# Mutational analysis of a nanobody against a UPF0033 domain protein

The target is a UPF0033 domain-containing protein from Pasteurellaceae, and the sequence used may represent one domain of it. The binding site spans its N-terminal strand, the following loop and one face of a helix.

Target sequence: MEYQLDLTAYRCPLPLLMIKKALATLAKGDVLWVTLAAHSSVEDIRLLCDELGYEFQSKQPVNQTDKRLVFAIFLQ

Starting nanobody (VHH, 116 residues): EVQLVESGGGLVQAGGSLRLSCAASGSISSFYSMGWYRQAPGKQRVVVASILFGEGTLYSNSVKGRFTISRDNAKNTVYLQMNSLKPEDTAVYYCWLSKNFEIGYWGQGTQVTVSS

The two are predicted to dock like this:
Amino acid sequence: MEYQLDLTAYRCPLPLLMIKKALATLAKGDVLWVTLAAHSSVEDIRLLCDELGYEFQSKQPVNQTDKRLVFAIFLQ
Amino acid sequence: EVQLVESGGGLVQAGGSLRLSCAASGSISSFYSMGWYRQAPGKQRVVVASILFGEGTLYSNSVKGRFTISRDNAKNTVYLQMNSLKPEDTAVYYCWLSKNFEIGYWGQGTQVTVSS
Repeated sequence: MEYQLDLTAYRCPLPLLMIKKALATLAKGDVLWVTLAAHSSVEDIRLLCDELGYEFQSKQPVNQTDKRLVFAIFLQ
Repeated sequence: EVQLVESGGGLVQAGGSLRLSCAASGSISSFYSMGWYRQAPGKQRVVVASILFGEGTLYSNSVKGRFTISRDNAKNTVYLQMNSLKPEDTAVYYCWLSKNFEIGYWGQGTQVTVSS
């Protein structure tokens, strides 16, 4: 299934902890879409995905005024 | 030890609304997550919605825009407002609570039945 996680109210380190928690509740084959506030760091999240063997795909917003970060994590 | 008390399930017509409640009591840390999963007959349990540490919200795409999860931190209670209900929402709904990063507790479940 696909899931949406809105973390735009939070700054480092809370998004990483919340993503870890969300992934622990989901199943193989699920897709987790995450939205972060502008200027958020995603490096620790990419490293977590690499450690778990999950695919990470960054998505670019179409609207130039929307500076929020969006990415998808594919649970393997 | 944590105890979860669920309420609010029942039978409703399609297009209707229900509100589920789950109150947690016992030894609860300040960092906890609560949420709902559901199991329809012959199907695997799936996550419906969660409030993660703080106020981060997780929704399945099948319920986003129709269901709203909220929390009363003073009461350690989570609510699931279910609007625009469809027959495919028929399932047993289970509350769960997780301390830290483990899913440690869940309730007995409450039946939600949506008639067409």

Residues are numbered sequentially along each chain, not by an antibody scheme. All structures and binding effects described here are computed predictions rather than measurements.

In the starting model, the binder's CDR2 and nearby framework lie along target strand residues E2 to L5, and CDR2 also reaches target Y10 and the helix. CDR1 and CDR3 meet the helix around target K21. Each trial mutates the template, meaning the best design so far, and is compared with it.

## 1. L58Y

The CDR2 mutation L58Y scores far below the template. Binder L58 rests against target Y3 and L5, a nonpolar surface suited to leucine. Tyrosine may be too bulky here, although the variant has no reliable pose to confirm this.

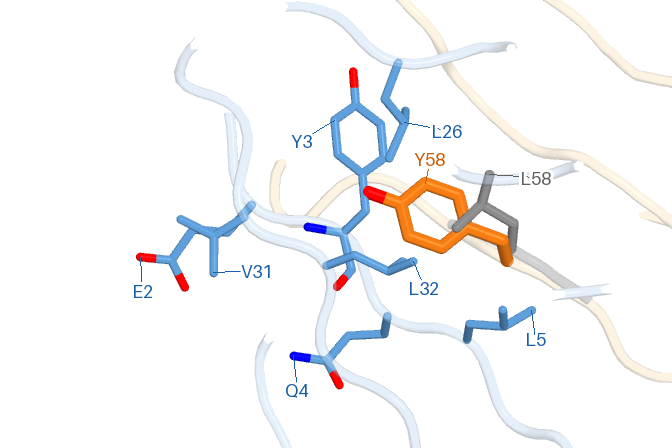
L58Y laid onto the template pose, with the old side chain gray, the new one orange and target residues, including Y3 and L5, blue. Throughout, dashed lines are the polar contacts of just the one model drawn; a bond that most other predictions lack is treated as absent in the text.

## 2. F101L and E102Y

Predicted affinity is far lower with F101L and E102Y in CDR3. In the template, binder F101 lies against target L17, K20 and K21, while binder E102 only grazes K21. The variant cannot be placed with confidence, and the effects of the two mutations cannot be separated.

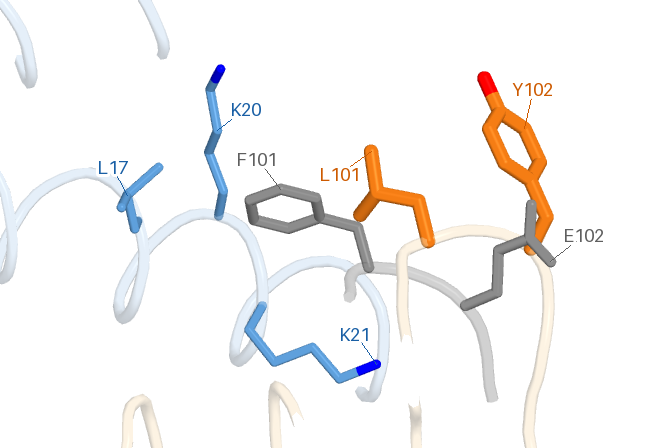
F101L and E102Y laid onto the template pose beside target L17, K20 and K21.

## 3. L58R

With L58R, the design scores far below the template. No dependable pose emerges, but placing a long, charged side chain where leucine meets target Y3 and L5 probably carries a large desolvation cost.

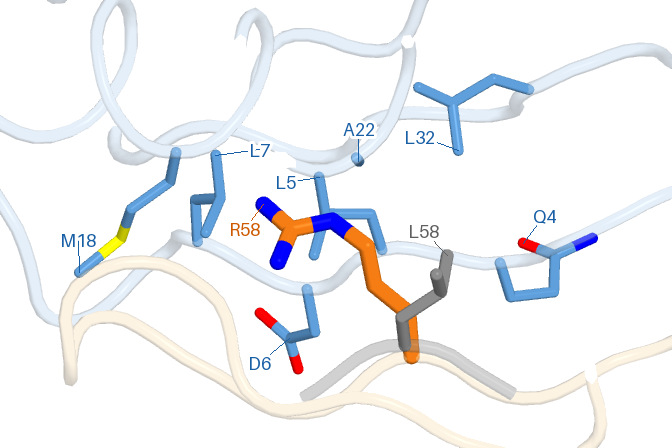
L58R laid onto the template pose near target L5, L7, M18 and A22.

## 4. G54V and G56Y

Combining G54V and G56Y in CDR2 gives much lower predicted affinity. Binder G54 originally just brushes target Y10, and G56 forms a backbone hydrogen bond to it. Glycine permits turns that other residues resist, so either mutation could distort the loop, though the resulting geometry is uncertain.

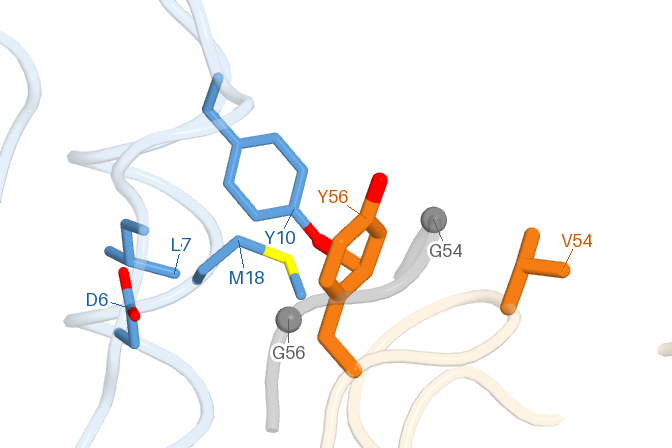
G54V and G56Y with target D6, L7, Y10 and M18.

## 5. S98I and E102M

The CDR3 pair S98I and E102M scores far below the template. Isoleucine lacks the hydroxyl with which binder S98 can hydrogen-bond to target K21, and methionine removes a negative charge near that lysine. Reduced polar complementarity is a plausible cause, but the new contacts are unresolved.

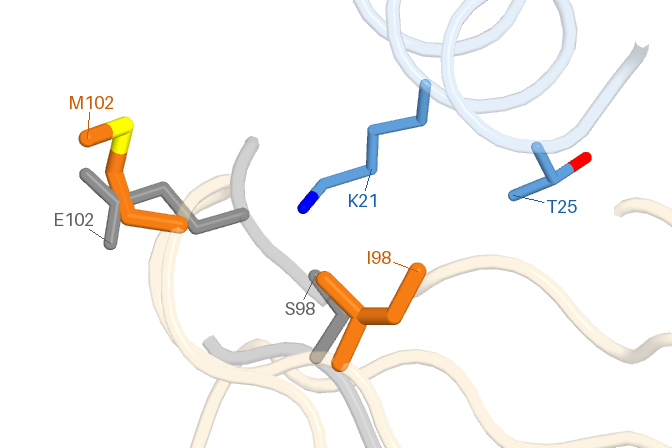
S98I and E102M with target K21 and T25.

## 6. F53W and Y59H

Predicted affinity is much lower when CDR2 carries F53W and Y59H. In the template, binder F53 contacts target L17, M18 and K21, and the backbone of binder Y59 pairs with that of target Q4. Without a trustworthy model of the variant, the contacts do not show which mutation is responsible.

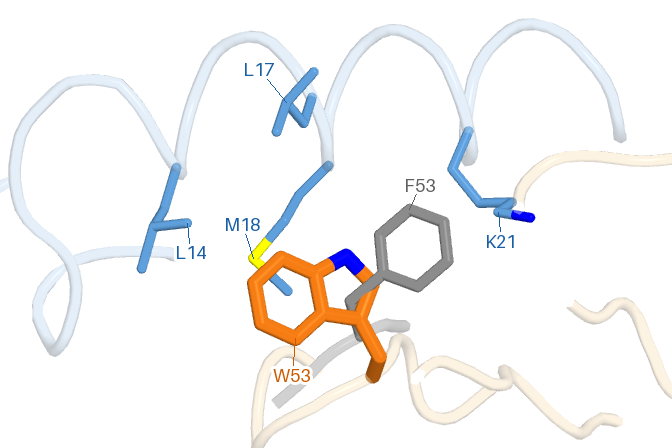
F53W with target L14, L17, M18 and K21.

## 7. S33T and G56E

Together, S33T in CDR1 and G56E in CDR2 score far below the template. Binder S33 sits against target K21, and threonine adds a methyl group there. Glutamate is the larger change and may disrupt the backbone bond from binder position 56 to target Y10, although no reliable pose supports that inference.

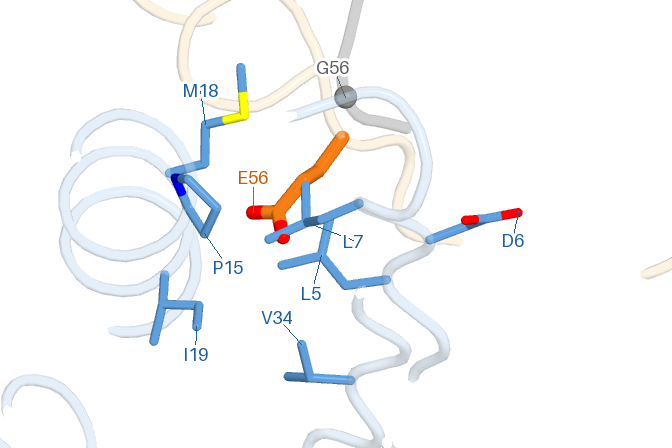
G56E laid onto the template pose near target L5, D6, L7 and M18.

## 8. L58I and Y59S

The mutations L58I and Y59S leave predicted affinity far lower. Isoleucine branches closer to the backbone than leucine and may fit target Y3 and L5 less well. Serine could also loosen the backbone pairing with target Q4, since it favors strands less than tyrosine does. The variant's placement is too uncertain to distinguish these possibilities.

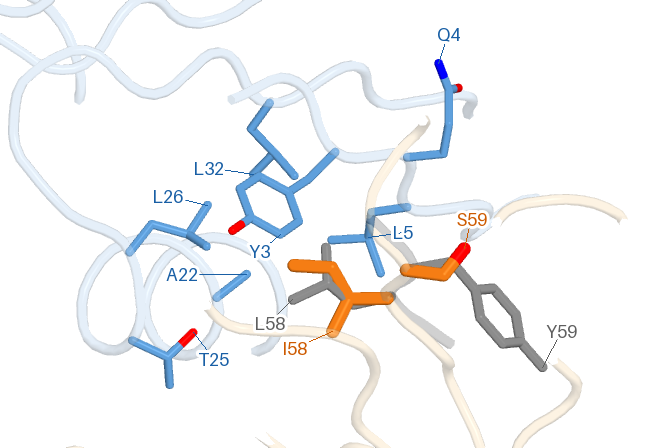
L58I and Y59S with target Y3, Q4 and L5.

## 9. L58F and S98D

The variant carrying L58F and S98D scores below the template. Binder F58 keeps the contacts with target Y3 and L5 and reaches A22, while binder D98 replaces the hydrogen bond to target K21 with a salt bridge. Binder N61 gains packing against target Q4, but binder L52 loses target L5. The larger ring may displace its neighbor, offsetting the added interactions.

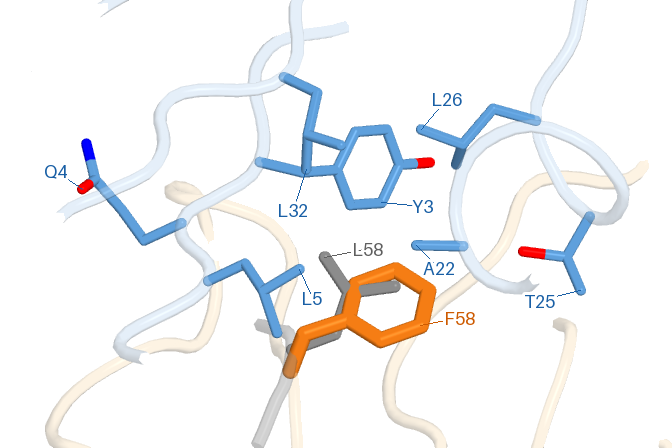
L58F with target Y3, L5 and A22.

## 10. L52F

The CDR2 mutation L52F scores above the template. Binder F52 touches the same target residues as leucine did: L5, M18, K21 and A22. Its ring probably fills this largely nonpolar space between strand and helix more completely. The adjacent binder F53 gives up target L17, M18 and K21 and gains a backbone hydrogen bond to Y10. L52F is carried forward.

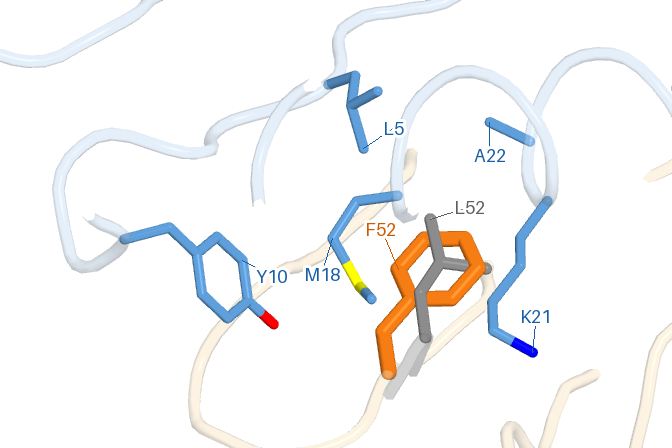
L52F with target L5, Y10, M18, K21 and A22.

## 11. F52Y and E55W

Predicted affinity is essentially unchanged by F52Y and E55W. Binder Y52 retains the phenylalanine's contacts, suggesting room for a hydroxyl. Binder E55 had rested on target A9, whereas W55 only skims Y10 and so appears to make little use of its large ring. Binder F53 regains target M18, while binder S60 and W96 lose target M1 and T25, respectively. Neither mutation is kept.

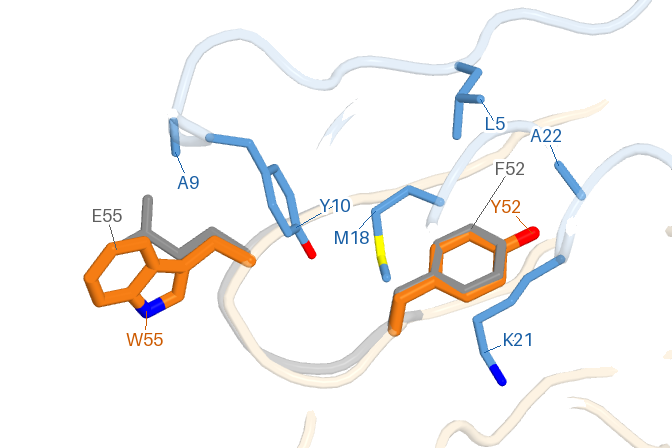
F52Y and E55W with target L5, A9, Y10, M18 and K21.

## 12. F53Y and L58V

With F53Y and L58V, the design scores far below the template. Binder F53 bonds to target Y10 through its backbone, which tyrosine could in principle also do. Valine may be too short to reproduce leucine's fit against target Y3 and L5, but it is not tested alone and the variant has no well-defined pose.

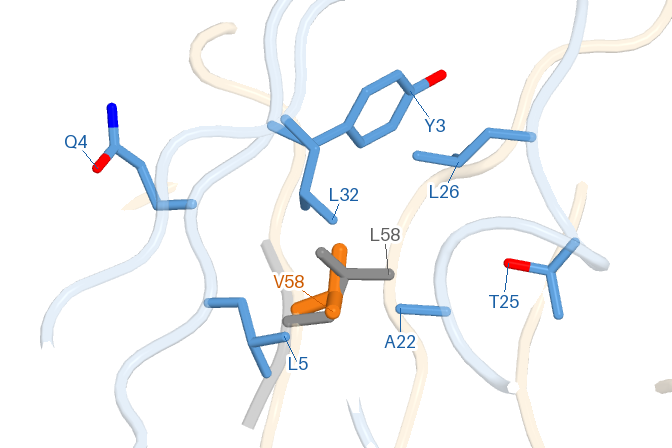
L58V with target Y3, L5, A22 and L26.

## 13. K99E and N100G

Predicted affinity is higher with K99E and N100G in CDR3. Binder position 99 makes no persistent target contact before or after. Binder N100 scarcely reached target K21, whereas G100 forms a backbone hydrogen bond to it, perhaps because glycine lets the loop turn more freely. Binder framework residue Y37 gains a hydrogen bond to the backbone of target T25, while binder F52 and S60 lose target M18 and M1, respectively. Both mutations enter the template, and their separate contributions are unknown.

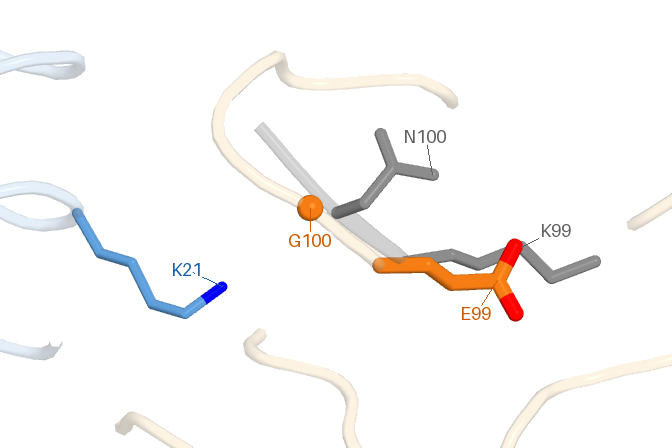
K99E and N100G with target K21.

## 14. F52W and Y59Q

The combination of F52W and Y59Q scores far below the template. Binder W52 keeps target K21 and A22 but exchanges L5 for T25, suggesting that tryptophan shifts toward the helix and no longer bridges to the strand. Binder Q59 preserves the backbone pairing with target Q4, although binder K64 loses its contact there. Binder F53 picks up target M18, evidently without compensating. Either mutation could account for the decline.

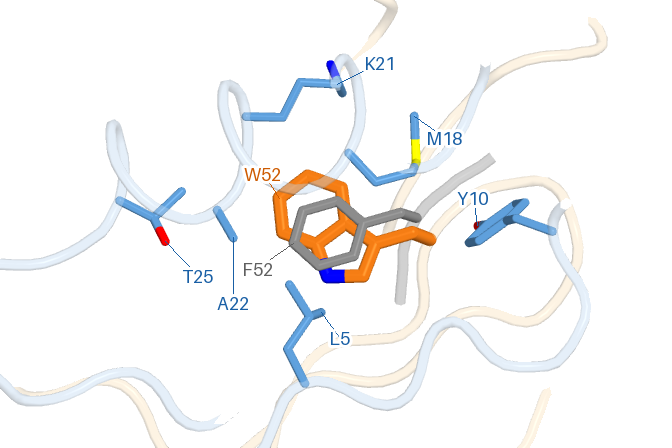
F52W with target L5, K21, A22 and T25.

## 15. E55G and F101L

Pairing E55G in CDR2 with F101L in CDR3 gives higher predicted affinity. Binder E55 had only marginal contact with target Y10, and G55 now makes a backbone hydrogen bond to it. Binder L101 stays against target K20 and K21 but no longer reaches L17. The new bond may explain the gain, though neither mutation is isolated. Leucine is evidently acceptable here, so the loss in trial 2 may reflect E102Y or the earlier template. Both mutations are carried forward.

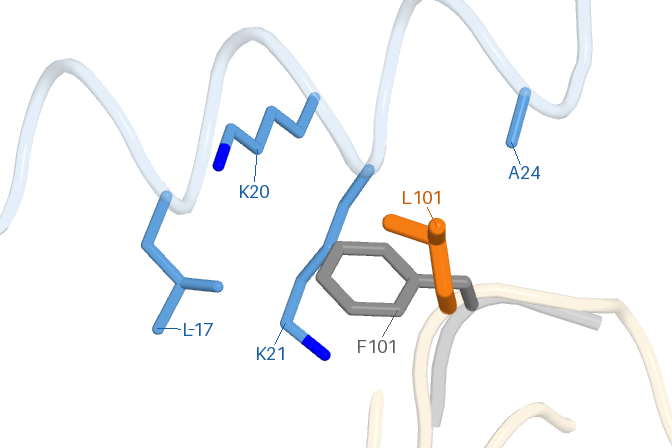
F101L with target L17, K20, K21 and A24.

## 16. G56I

On its own, G56I scores far below the template. Isoleucine gains nonpolar contacts with target L7, Y10 and M18, but the backbone hydrogen bonds from binder positions 53 and 56 to Y10 disappear. So does the backbone pairing of binder T57 with target D6. A side chain here appears to cost more in backbone bonding than it returns in packing.

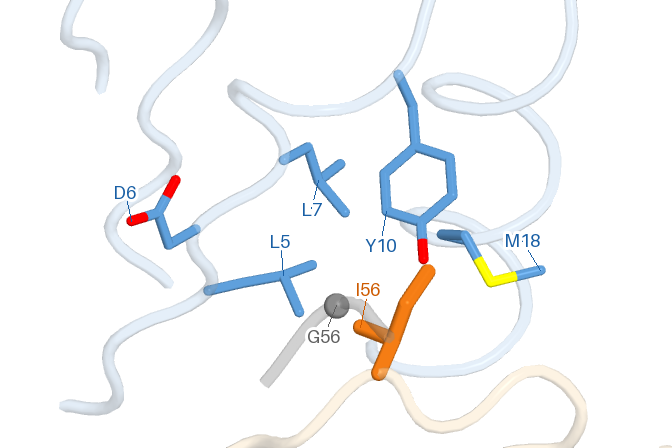
G56I with target D6, L7, Y10 and M18.

## 17. L58F

Predicted affinity is far lower with L58F alone. The leucine that fits against target Y3 and L5 is lost, and the model no longer settles on a clear binding mode. This supports the idea that the ring was unfavorable in trial 9, although the template has since changed.

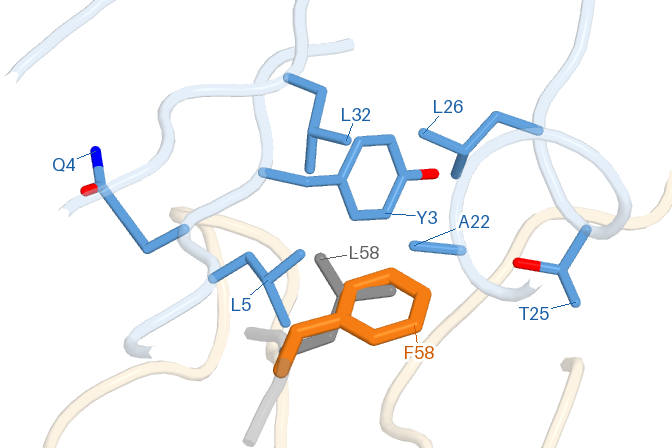
L58F with target Y3, L5, A22 and T25.

## 18. S33T and G56P

The variant with S33T and G56P scores far below the template. Binder position 33 makes only glancing contact with target K21 as either residue. Binder P56, like isoleucine, lies against target L7, Y10 and M18, and the backbone bonds from positions 53 and 56 to Y10 are lost. Binder G54 gains such a bond, but binder V47 and L58 lose target T25 and L5, respectively. The resemblance to trial 16 makes proline the likelier cause.

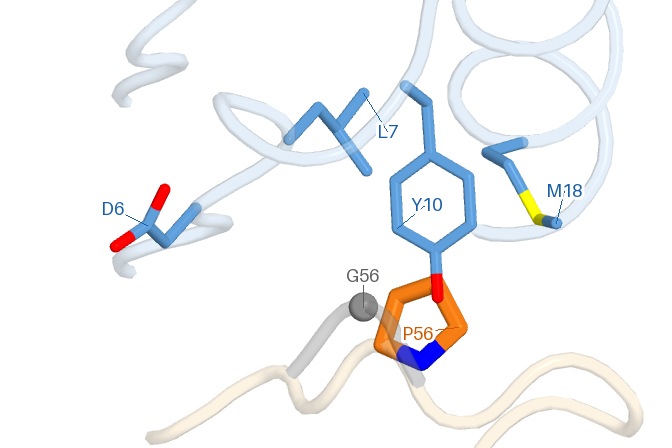
G56P with target D6, L7, Y10 and M18.

## Final design and target preferences

The best design is the template from trial 15, which carries L52F, E55G, K99E, N100G and F101L. Its predicted affinity is far higher than that of the starting design, and its interface is modelled with confidence.

Final sequence: EVQLVESGGGLVQAGGSLRLSCAASGSISSFYSMGWYRQAPGKQRVVVASIFFGGGTLYSNSVKGRFTISRDNAKNTVYLQMNSLKPEDTAVYYCWLSEGLEIGYWGQGTQVTVSS

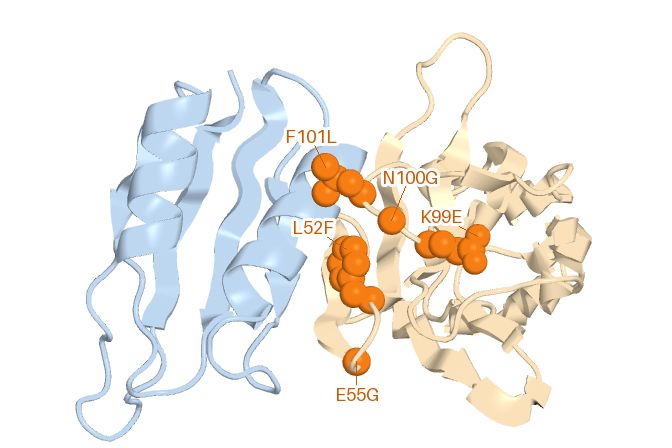
The final complex, with the target pale blue, the binder pale orange and side chains that differ from the start as orange spheres.

Along the target's strand and loop, the predictions favor backbone hydrogen bonding. Binder T57, Y59 and N61 pair with target D6, Q4 and E2, while the backbones of binder F53, G55 and G56 bond to target Y10. Glycine is preferred at position 56, where every variant with a replacement scores far lower. Glycines at binder positions 55 and 100 also accompany gains and new backbone bonds, though each arrives with a second mutation.

Between strand and helix, the predictions favor hydrophobic side chains of closely matched size. Binder position 58 does best as leucine, since variants with aromatic, charged or β-branched replacements all score lower. Position 52 favors phenylalanine over leucine. Judging from paired mutations, tyrosine seems tolerated there and tryptophan is best avoided.

On the helix, the favored design places binder L101 against target K20 and K21 and surrounds target T25 with binder V47, W96, I103 and a hydrogen bond from Y37, although those last positions are not varied. Overall, the predictions favor keeping L58 and G56, filling position 52 with a single aromatic ring, and avoiding bulk that adds contacts at the expense of backbone hydrogen bonds.